Side chains at a nanobody interface with a putative rRNA nuclease

The surface covered by the binder combined an exposed strand, nearby loops and a helix bearing both charged and nonpolar side chains. It belonged to a putative pre-16S rRNA nuclease from Candidatus Magasanikbacteria, and the binder was a nanobody. All structures and effects described here were predicted by computation and judged at the interface, not measured.

Target sequence: MNILAIDYGSKNIGLAWVQAGLDVVLPFGRISALSGTGKGRGGVEDVARVIKEEGVGLAVVGLPLGLDGKENENTRRVRSFARELRQAAGIPVKLFDERFTSQAADRLGQGGASRDEKAAMAILETYLGQEKRSGSGPDRL

Starting nanobody: QVQLVESGGALVQPGGSLRLSCAASGFTVRNAPVRWYRQAPGKEREWVAGMISVIGLTSYEDSVKGRFTISRDDARNTVYLQMNSLKPEDTAVYYCNVIGRGQYWGQGTQVTVSS

Predicted starting complex, target first:
């Protein structure tokens, strides 16, 4: 199945994915969290349209917890986004603890306008790596 | 075999305009994420503009917002970058990038903005 990873920010939404039958994480795009219908929910409808048009079977949303594991305003905003996305798209939406993504993000490098996509790619690479260790598939590559 | 060929790069004066083209073969741009990147001498390649083709949404790096427009022509299987109000800092090699079963790049086209 196609899996979409989402880095939901207050300003921008980064997207990355892995396609059915492939094991390569790819950038998918960037959406403004401030545009679309402009109703303050930031991009739910646009991401739901991506899910529909690309036949996405699972969405993985990065959950920004503090280093101590406590929730903050960003955490609550992301949980609200994920709940609304599940309702709008009608597919499973998983929250993935972003505290585990730092190594993947470091390997992707740093930089400019594609930063949001790199964050989403790091979420997905880390998620898939954990799924493989729990016995869901062969080694990457 | 996927092939991307950029064209339209030129030497122009500040304030001028150019339209870059990226002709695709072995790949259909209609339903794929398409992007433009640029690389100035001695700098890292940076994202400039992108389109999530399946839903028609575009986004732009802040320094080009309002000046650059990404578009596509599905009949010609071609992606465009319209660049207006060009500045010397826009001088770079511009690359077309598409996301299909892998990430594909063109060879680049040189844009030089100089008086």
């Amino acid at each position: 199945m196609n899996i979409l990873a989402i880095d939901y920010g207050s300003k921008n939404i980064g997207l990355a994915w892995v396609q059915a039958g492939l094991d390569v994480v790819l950038p998918f795009g960037r959406i403004s969290a401030l545009s679309g219908t402009g109703k303050g929910r930031g991009g739910v409808e646009d991401v739901a349209r991506v899910i529909k048009e690309e036949g996405v079977g699972l969405a993985v949303v990065g959950l920004p917890l503090g280093l101590d594991g406590k929730e903050n305003e960003n955490t609550r905003r992301v949980r609200s986004f994920a709940r609304e996305l599940r309702q709008a798209a009608g597919i499973p939406v998983k929250l993935f603890d972003e505290r585990f993504t730092s190594q993947a993000a470091d390997r992707l490098g740093q930089g400019g306008a594609s930063r949001d996509e790199k964050a989403a790619m790091a979420i997905l690479e880390t998620y898939l790596g954990q799924e493989k260790r729990s016995g869901s598939g062969p080694d990457r590559l | 075999q996927v092939q991307l060929v950029e064209s339209g790069g030129a030497l122009v004066q500040p304030g001028g305009s150019l339209r870059l083209s990226c002709a695709a073969s072995g790949f259909t741009v209609r339903n794929a994420p398409v992007r433009w990147y640029r690389q100035a001498p001695g700098k890292e390649r940076e994202w400039v503009a992108g389109m999530i083709s399946v839903i028609g949404l575009t986004s732009y790096e802040d320094s080009v917002k309002g000046r650059f427009t990404i578009s596509r022509d599905d009949a010609r299987n071609t992606v465009y970058l319209q660049m207006n109000s060009l500045k010397p800092e826009d001088t770079a090699v511009y690359y077309c990038n598409v996301i299909g079963r892998g990430q594909y790049w063109g060879q680049g086209t040189q844009v030089t903005v100089s008086s």

Numbering runs sequentially along each chain, without an antibody scheme, and residues belong to the binder unless labelled as the target's. Each variant was built on and compared with the template, the best design up to that point.

The first variant combined P33I and R35V in CDR1. P33 had rested on target F28, while R35 had touched target P27 and formed a salt bridge with target E117. With both in place, the binder was predicted to fall far below the template. No reliable pose emerged, and neither substitution could be blamed alone.

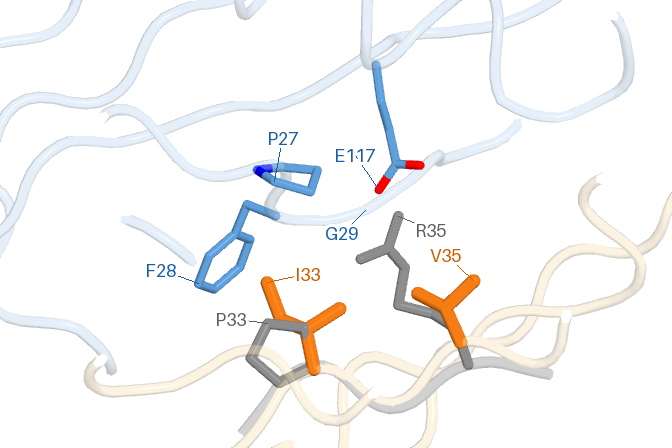
P33I and R35V overlaid on the template's pose near target P27, F28 and E117, with old side chains gray, new ones orange and target residues blue. These views use one predicted model apiece and draw its polar contacts as dashes; the text goes by what most predictions agree on, which may be fewer bonds.

Next came P33N, again beside target F28, and L57I in CDR2, where leucine had touched target I31 and D46. Relative to the template, the pair strengthened the predicted association and was carried forward. N33 kept the F28 contact and added a hydrogen bond to its backbone, while I57 retained only D46. An amide can pair with an exposed strand as proline cannot, which may explain the gain.

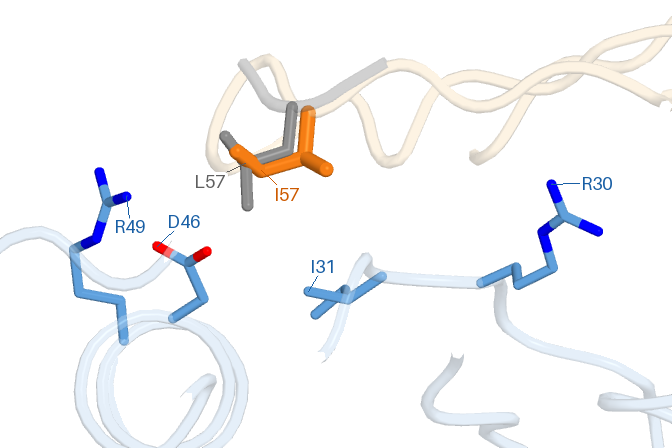
L57I beside target I31 and D46.

V54R and I99V altered a valine lying against target E53 and E54 and a CDR3 isoleucine lying on target L26 and P27. Within the binder, these changes left predicted affinity about the same, and the template stayed. R54 formed a salt bridge with target E54 and a hydrogen bond to the target E53 backbone, and V99 kept both contacts. Losing the bond from S59 to the target R30 backbone may have offset the gains.

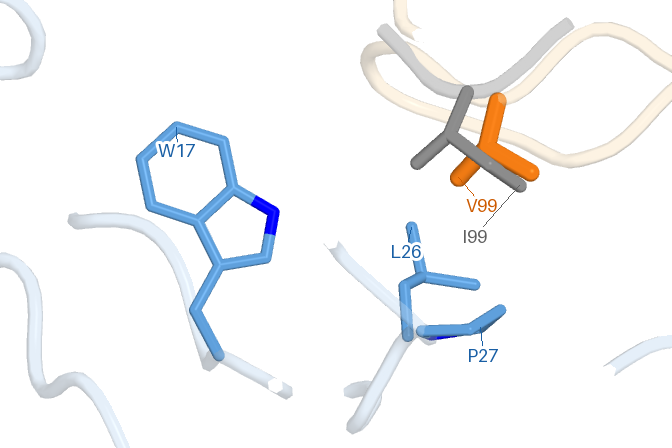
I99V with target W17, L26 and P27.

V54N revisited the valine beside target E53 and E54, while S59W replaced the serine bonded to the target R30 backbone. With these in place, the binder greatly underperformed the template in prediction, and its placement was uncertain. Tryptophan may have been too bulky so near the strand.

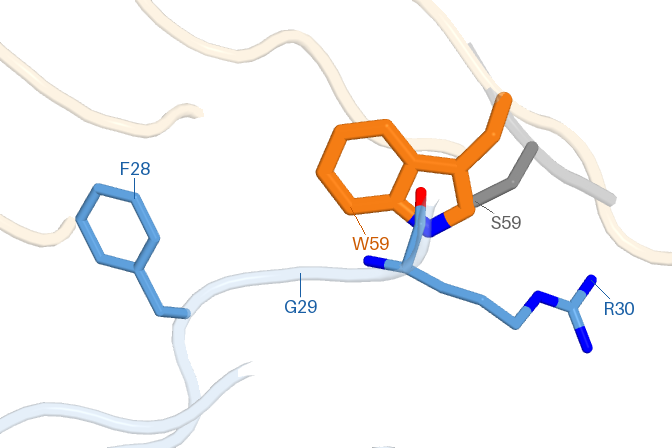
S59W near target F28, G29 and R30.

I52L and I57K changed the isoleucines that touched target F28, G29 and I31, and target D46, respectively. Relative to the template, they sharply weakened the modelled association, leaving no dependable pose. Leucine branches differently from isoleucine and may have fitted poorly, though the lysine could equally have been responsible.

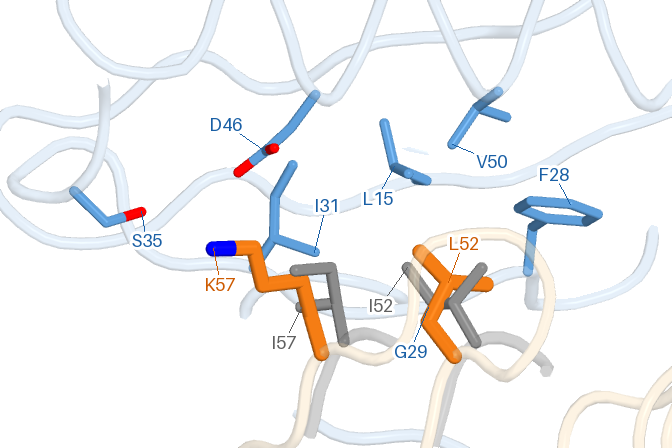
I52L and I57K near target F28, I31, D46 and V50.

I52F and I99Y put aromatic rings where isoleucines had met target F28, G29 and I31, and target L26 and P27. The changes greatly decreased predicted affinity, and the binder could not be placed with confidence. One or both sites probably lacked room for a ring.

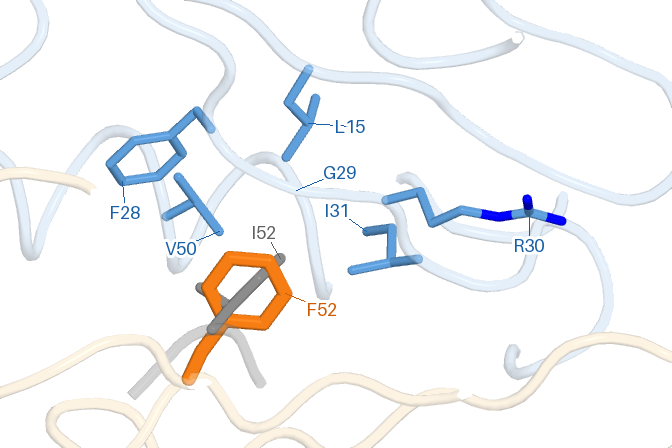
I52F among target F28, G29, I31 and V50.

N33L and S59K replaced the side chains bonded to the backbone of target F28 and R30. With both in place, the binder was computed to fare far worse than the template. It took a different pose, with L33 on target L26 and L141, and K59 touching target L141 and bonding to the target P138 backbone. The lost strand bonds may have helped fix the original orientation.

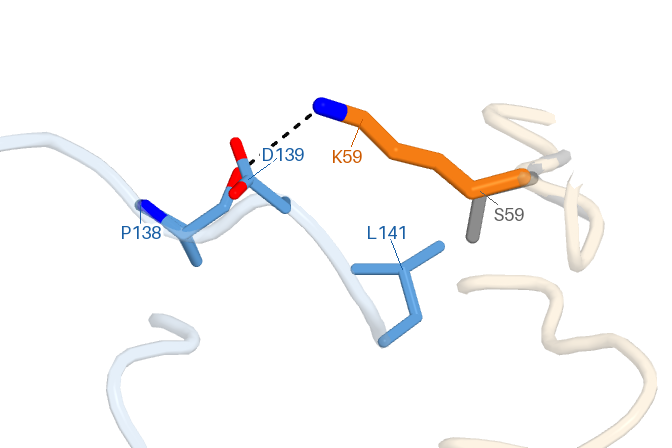
S59K near target P138, D139 and L141, with the template overlaid on the variant's pose.

Another variant joined I52G, S59E and G102L. I52 had covered target F28, G29 and I31, S59 had bonded to target R30, and G102 had only grazed target L26. Relative to the template, the predicted association was much weaker, with no settled pose. Glycine at 52 removed a whole nonpolar side chain, one plausible cause among three.

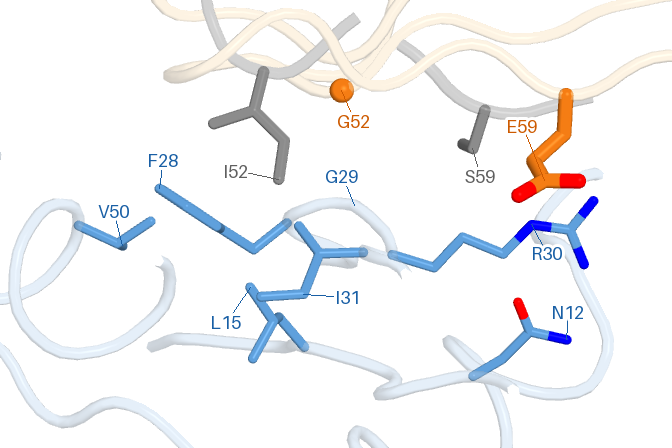
I52G and S59E near target F28, G29, R30 and I31.

N33L returned alongside I55W and G102D. N33 had bonded to target F28, I55 had lain against target D46, R49 and V50, and G102 had brushed target L26. These changes steeply lowered expected affinity and gave no credible pose. Leucine could not supply the amide's hydrogen bond, and tryptophan may have crowded the helix.

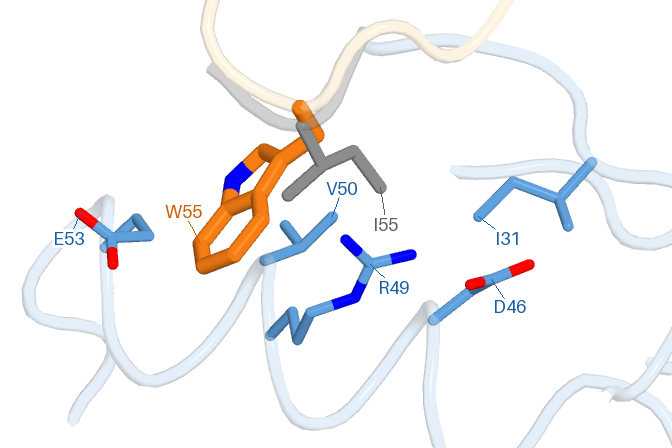
I55W overlaid on the template's pose near target D46, R49 and V50.

I99L and G102D altered CDR3, where I99 sat on target L26 and P27 and G102 skimmed target L26. With this pair, the binder was predicted to trail the template badly, and its position was unresolved. Altered branching, or a charge beside a nonpolar patch, could have been the cause.

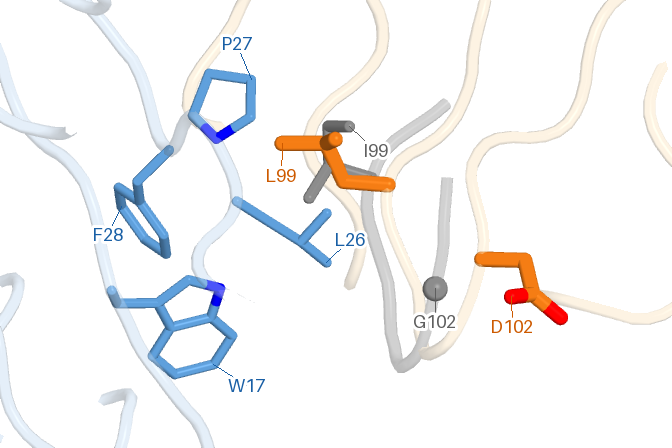
I99L and G102D near target W17, L26 and P27.

N31R, N33H and I57L were then combined. N31 had lacked a steady contact, N33 had bonded to target F28, and I57 had touched target D46. Relative to the template, the modelled association weakened greatly. R31 scarcely reached target E53, L57 regained target I31, and D62 paired with target K11. H33 still touched target F28 but lost the backbone bond, which perhaps mattered more.

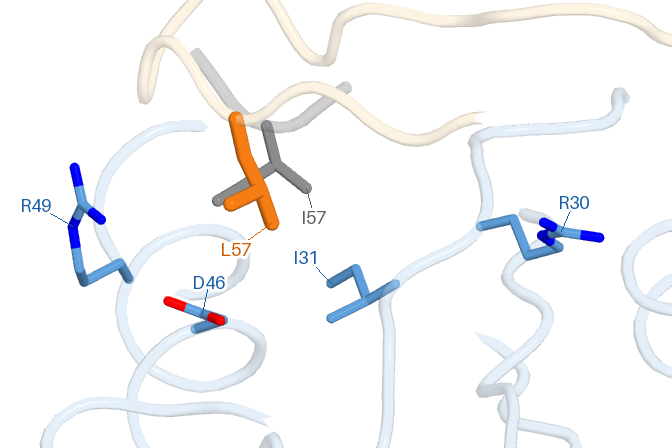
I57L beside target I31 and D46.

I55T and S59D changed the isoleucine on target D46, R49 and V50 and the serine bonded to target R30. Together they decreased predicted affinity. T55 stayed on the helix, and D59 traded the backbone bond for a salt bridge with target R30. Elsewhere, I52 lost target F28 and G100 lost its bond to target Q19. The new charge pair apparently did not make up for these losses.

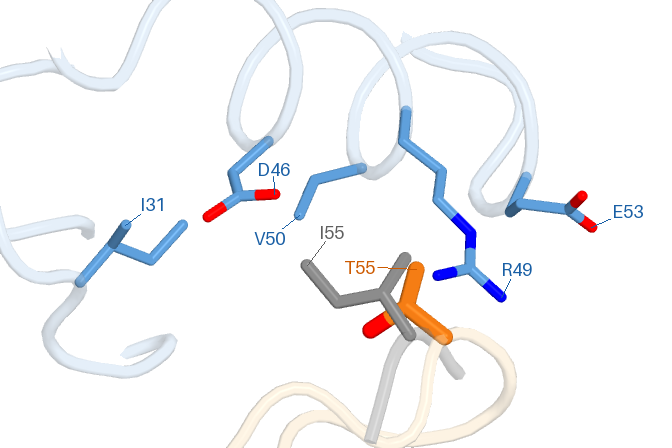
I55T against target R49, V50 and E53.

R35S was tried with V54R and I99V. R35 had met target P27 and E117, V54 target E53 and E54, and I99 target L26 and P27. With all three, the binder outperformed the template in prediction and replaced it. S35 made no steady contact, R54 paired with target E54, and V99 kept only target L26. Because the other two substitutions had been neutral together, R35S appeared to make the difference. Removing the long arginine may have let the binder settle, as D62 gained a salt bridge with target K11 and Q103 a bond to the target G112 backbone.

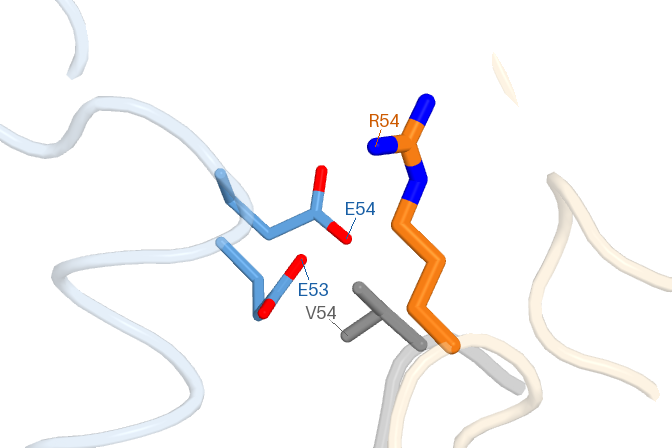
V54R beside target E53 and E54.

N33H, R54V and T58L replaced the asparagine bonded to target F28, the arginine paired with target E54, and a threonine without steady contacts. Relative to the template, the computed association was far weaker. H33 bonded to target G29 and E117 instead, V54 touched target E53, and L58 stayed free. The salt bridges to target E54 and K11 disappeared, and the new bonds seemingly could not compensate.

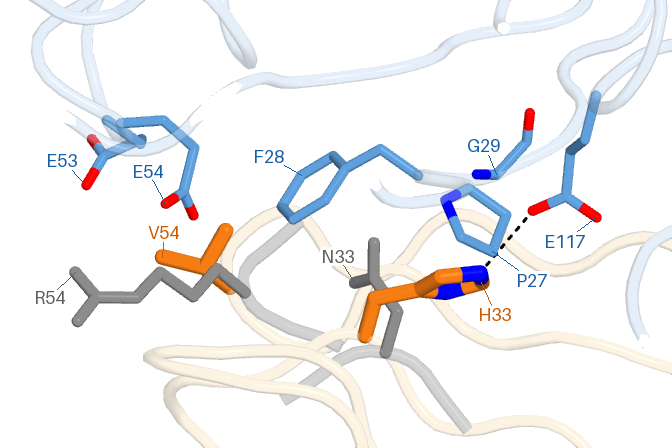
N33H and R54V near target F28, G29, E53, E54 and E117.

A32N and V99I changed an alanine with no steady contact and the valine on target L26. Within the binder, they increased predicted affinity, giving a new template. N32 also stayed clear of the target, while I99 recovered target P27. The extra methyl group offered the simplest explanation, though an indirect effect of N32 remained possible.

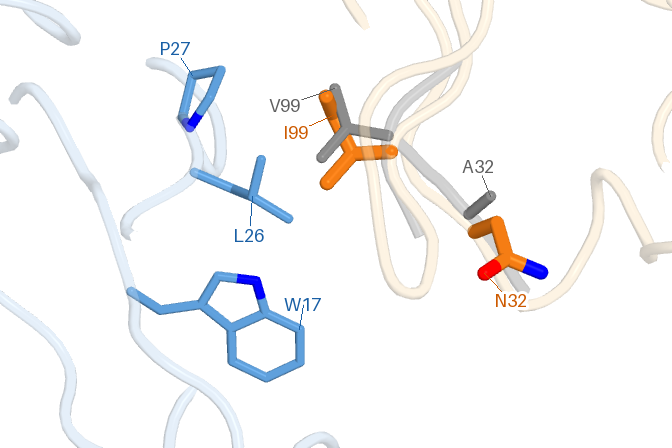
V99I and A32N, with target W17, L26 and P27.

I55R, I99F and G102L followed. I55 had touched target R49, V50 and E53, I99 target L26 and P27, and G102 the edge of target L26. With these in place, the binder was predicted to lag far behind the template. R55 put positive charge beside target R49, F99 shifted toward target F28 and G29, and L102 made no steady contact. N33 lost its backbone bond, suggesting that repulsion or bulk had disturbed the fit.

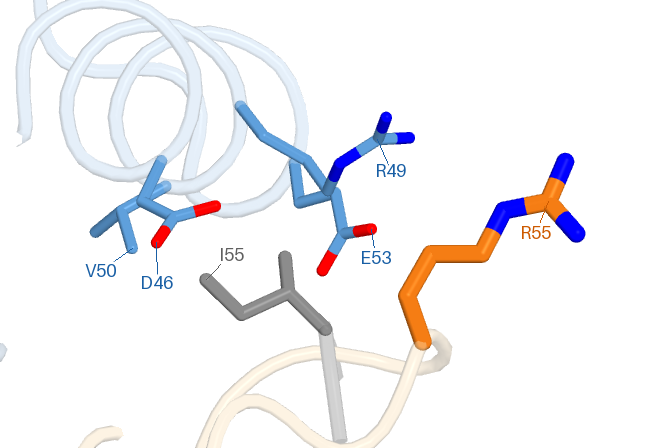
I55R near target R49, V50 and E53.

R54S and R101H replaced the arginines that paired with target E54 and rested on target L22. Relative to the template, they weakened the predicted association. H101 still touched target L22, while S54 made only a hydrogen bond to target E54, so the lost salt bridge was a plausible cause.

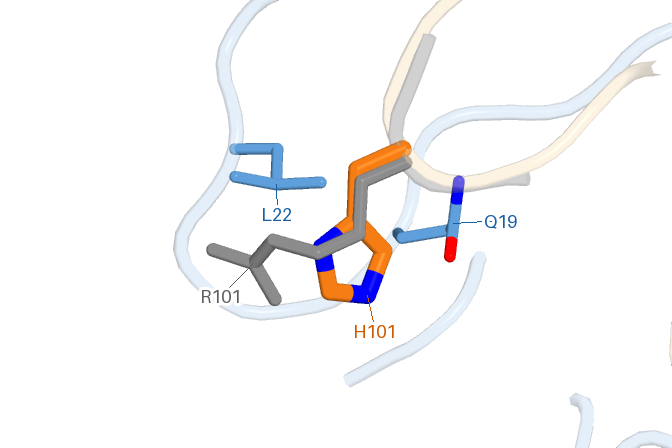
R101H near target Q19 and L22.

The best design overall carried A32N, P33N, R35S, V54R and L57I. It was predicted to bind far better than the starting nanobody, with a confidently modelled interface.

Final nanobody: QVQLVESGGALVQPGGSLRLSCAASGFTVRNNNVSWYRQAPGKEREWVAGMISRIGITSYEDSVKGRFTISRDDARNTVYLQMNSLKPEDTAVYYCNVIGRGQYWGQGTQVTVSS

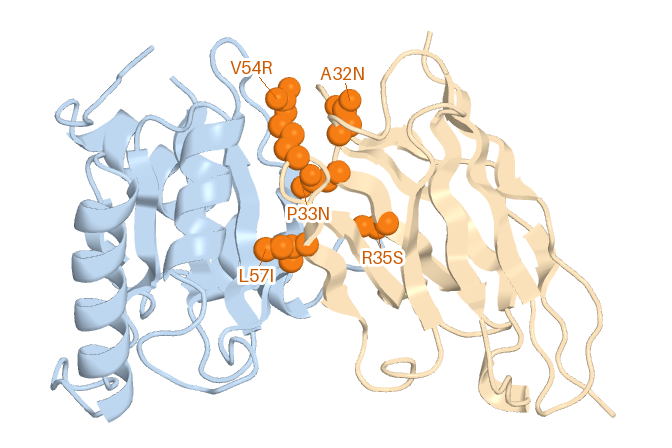
The whole final complex, with the target pale blue, the binder pale orange and side chains differing from the start as orange spheres.

The predictions favored small polar side chains along the target's strand, with N33 and S59 bonding to the backbone of target F28 and R30. They favored isoleucine at 52 against target G29, I31 and V50, at 55 and 57 along the helix, and at 99 on target L26 and P27. A short serine suited 35, while R54 and D62 complemented target E54 and K11. Framework residues Y37, E44, R45, W47 and W105 covered the target loop from Q110 to S114.

Since substitutions came in groups, the warnings are tentative. The predictions argued against aromatic bulk at 52, 55, 59 or 99, charge at 59, positive charge beside target R49, and replacing N33 or G102. On this surface, snug packing and bonds to the strand's backbone appeared more valuable than added size.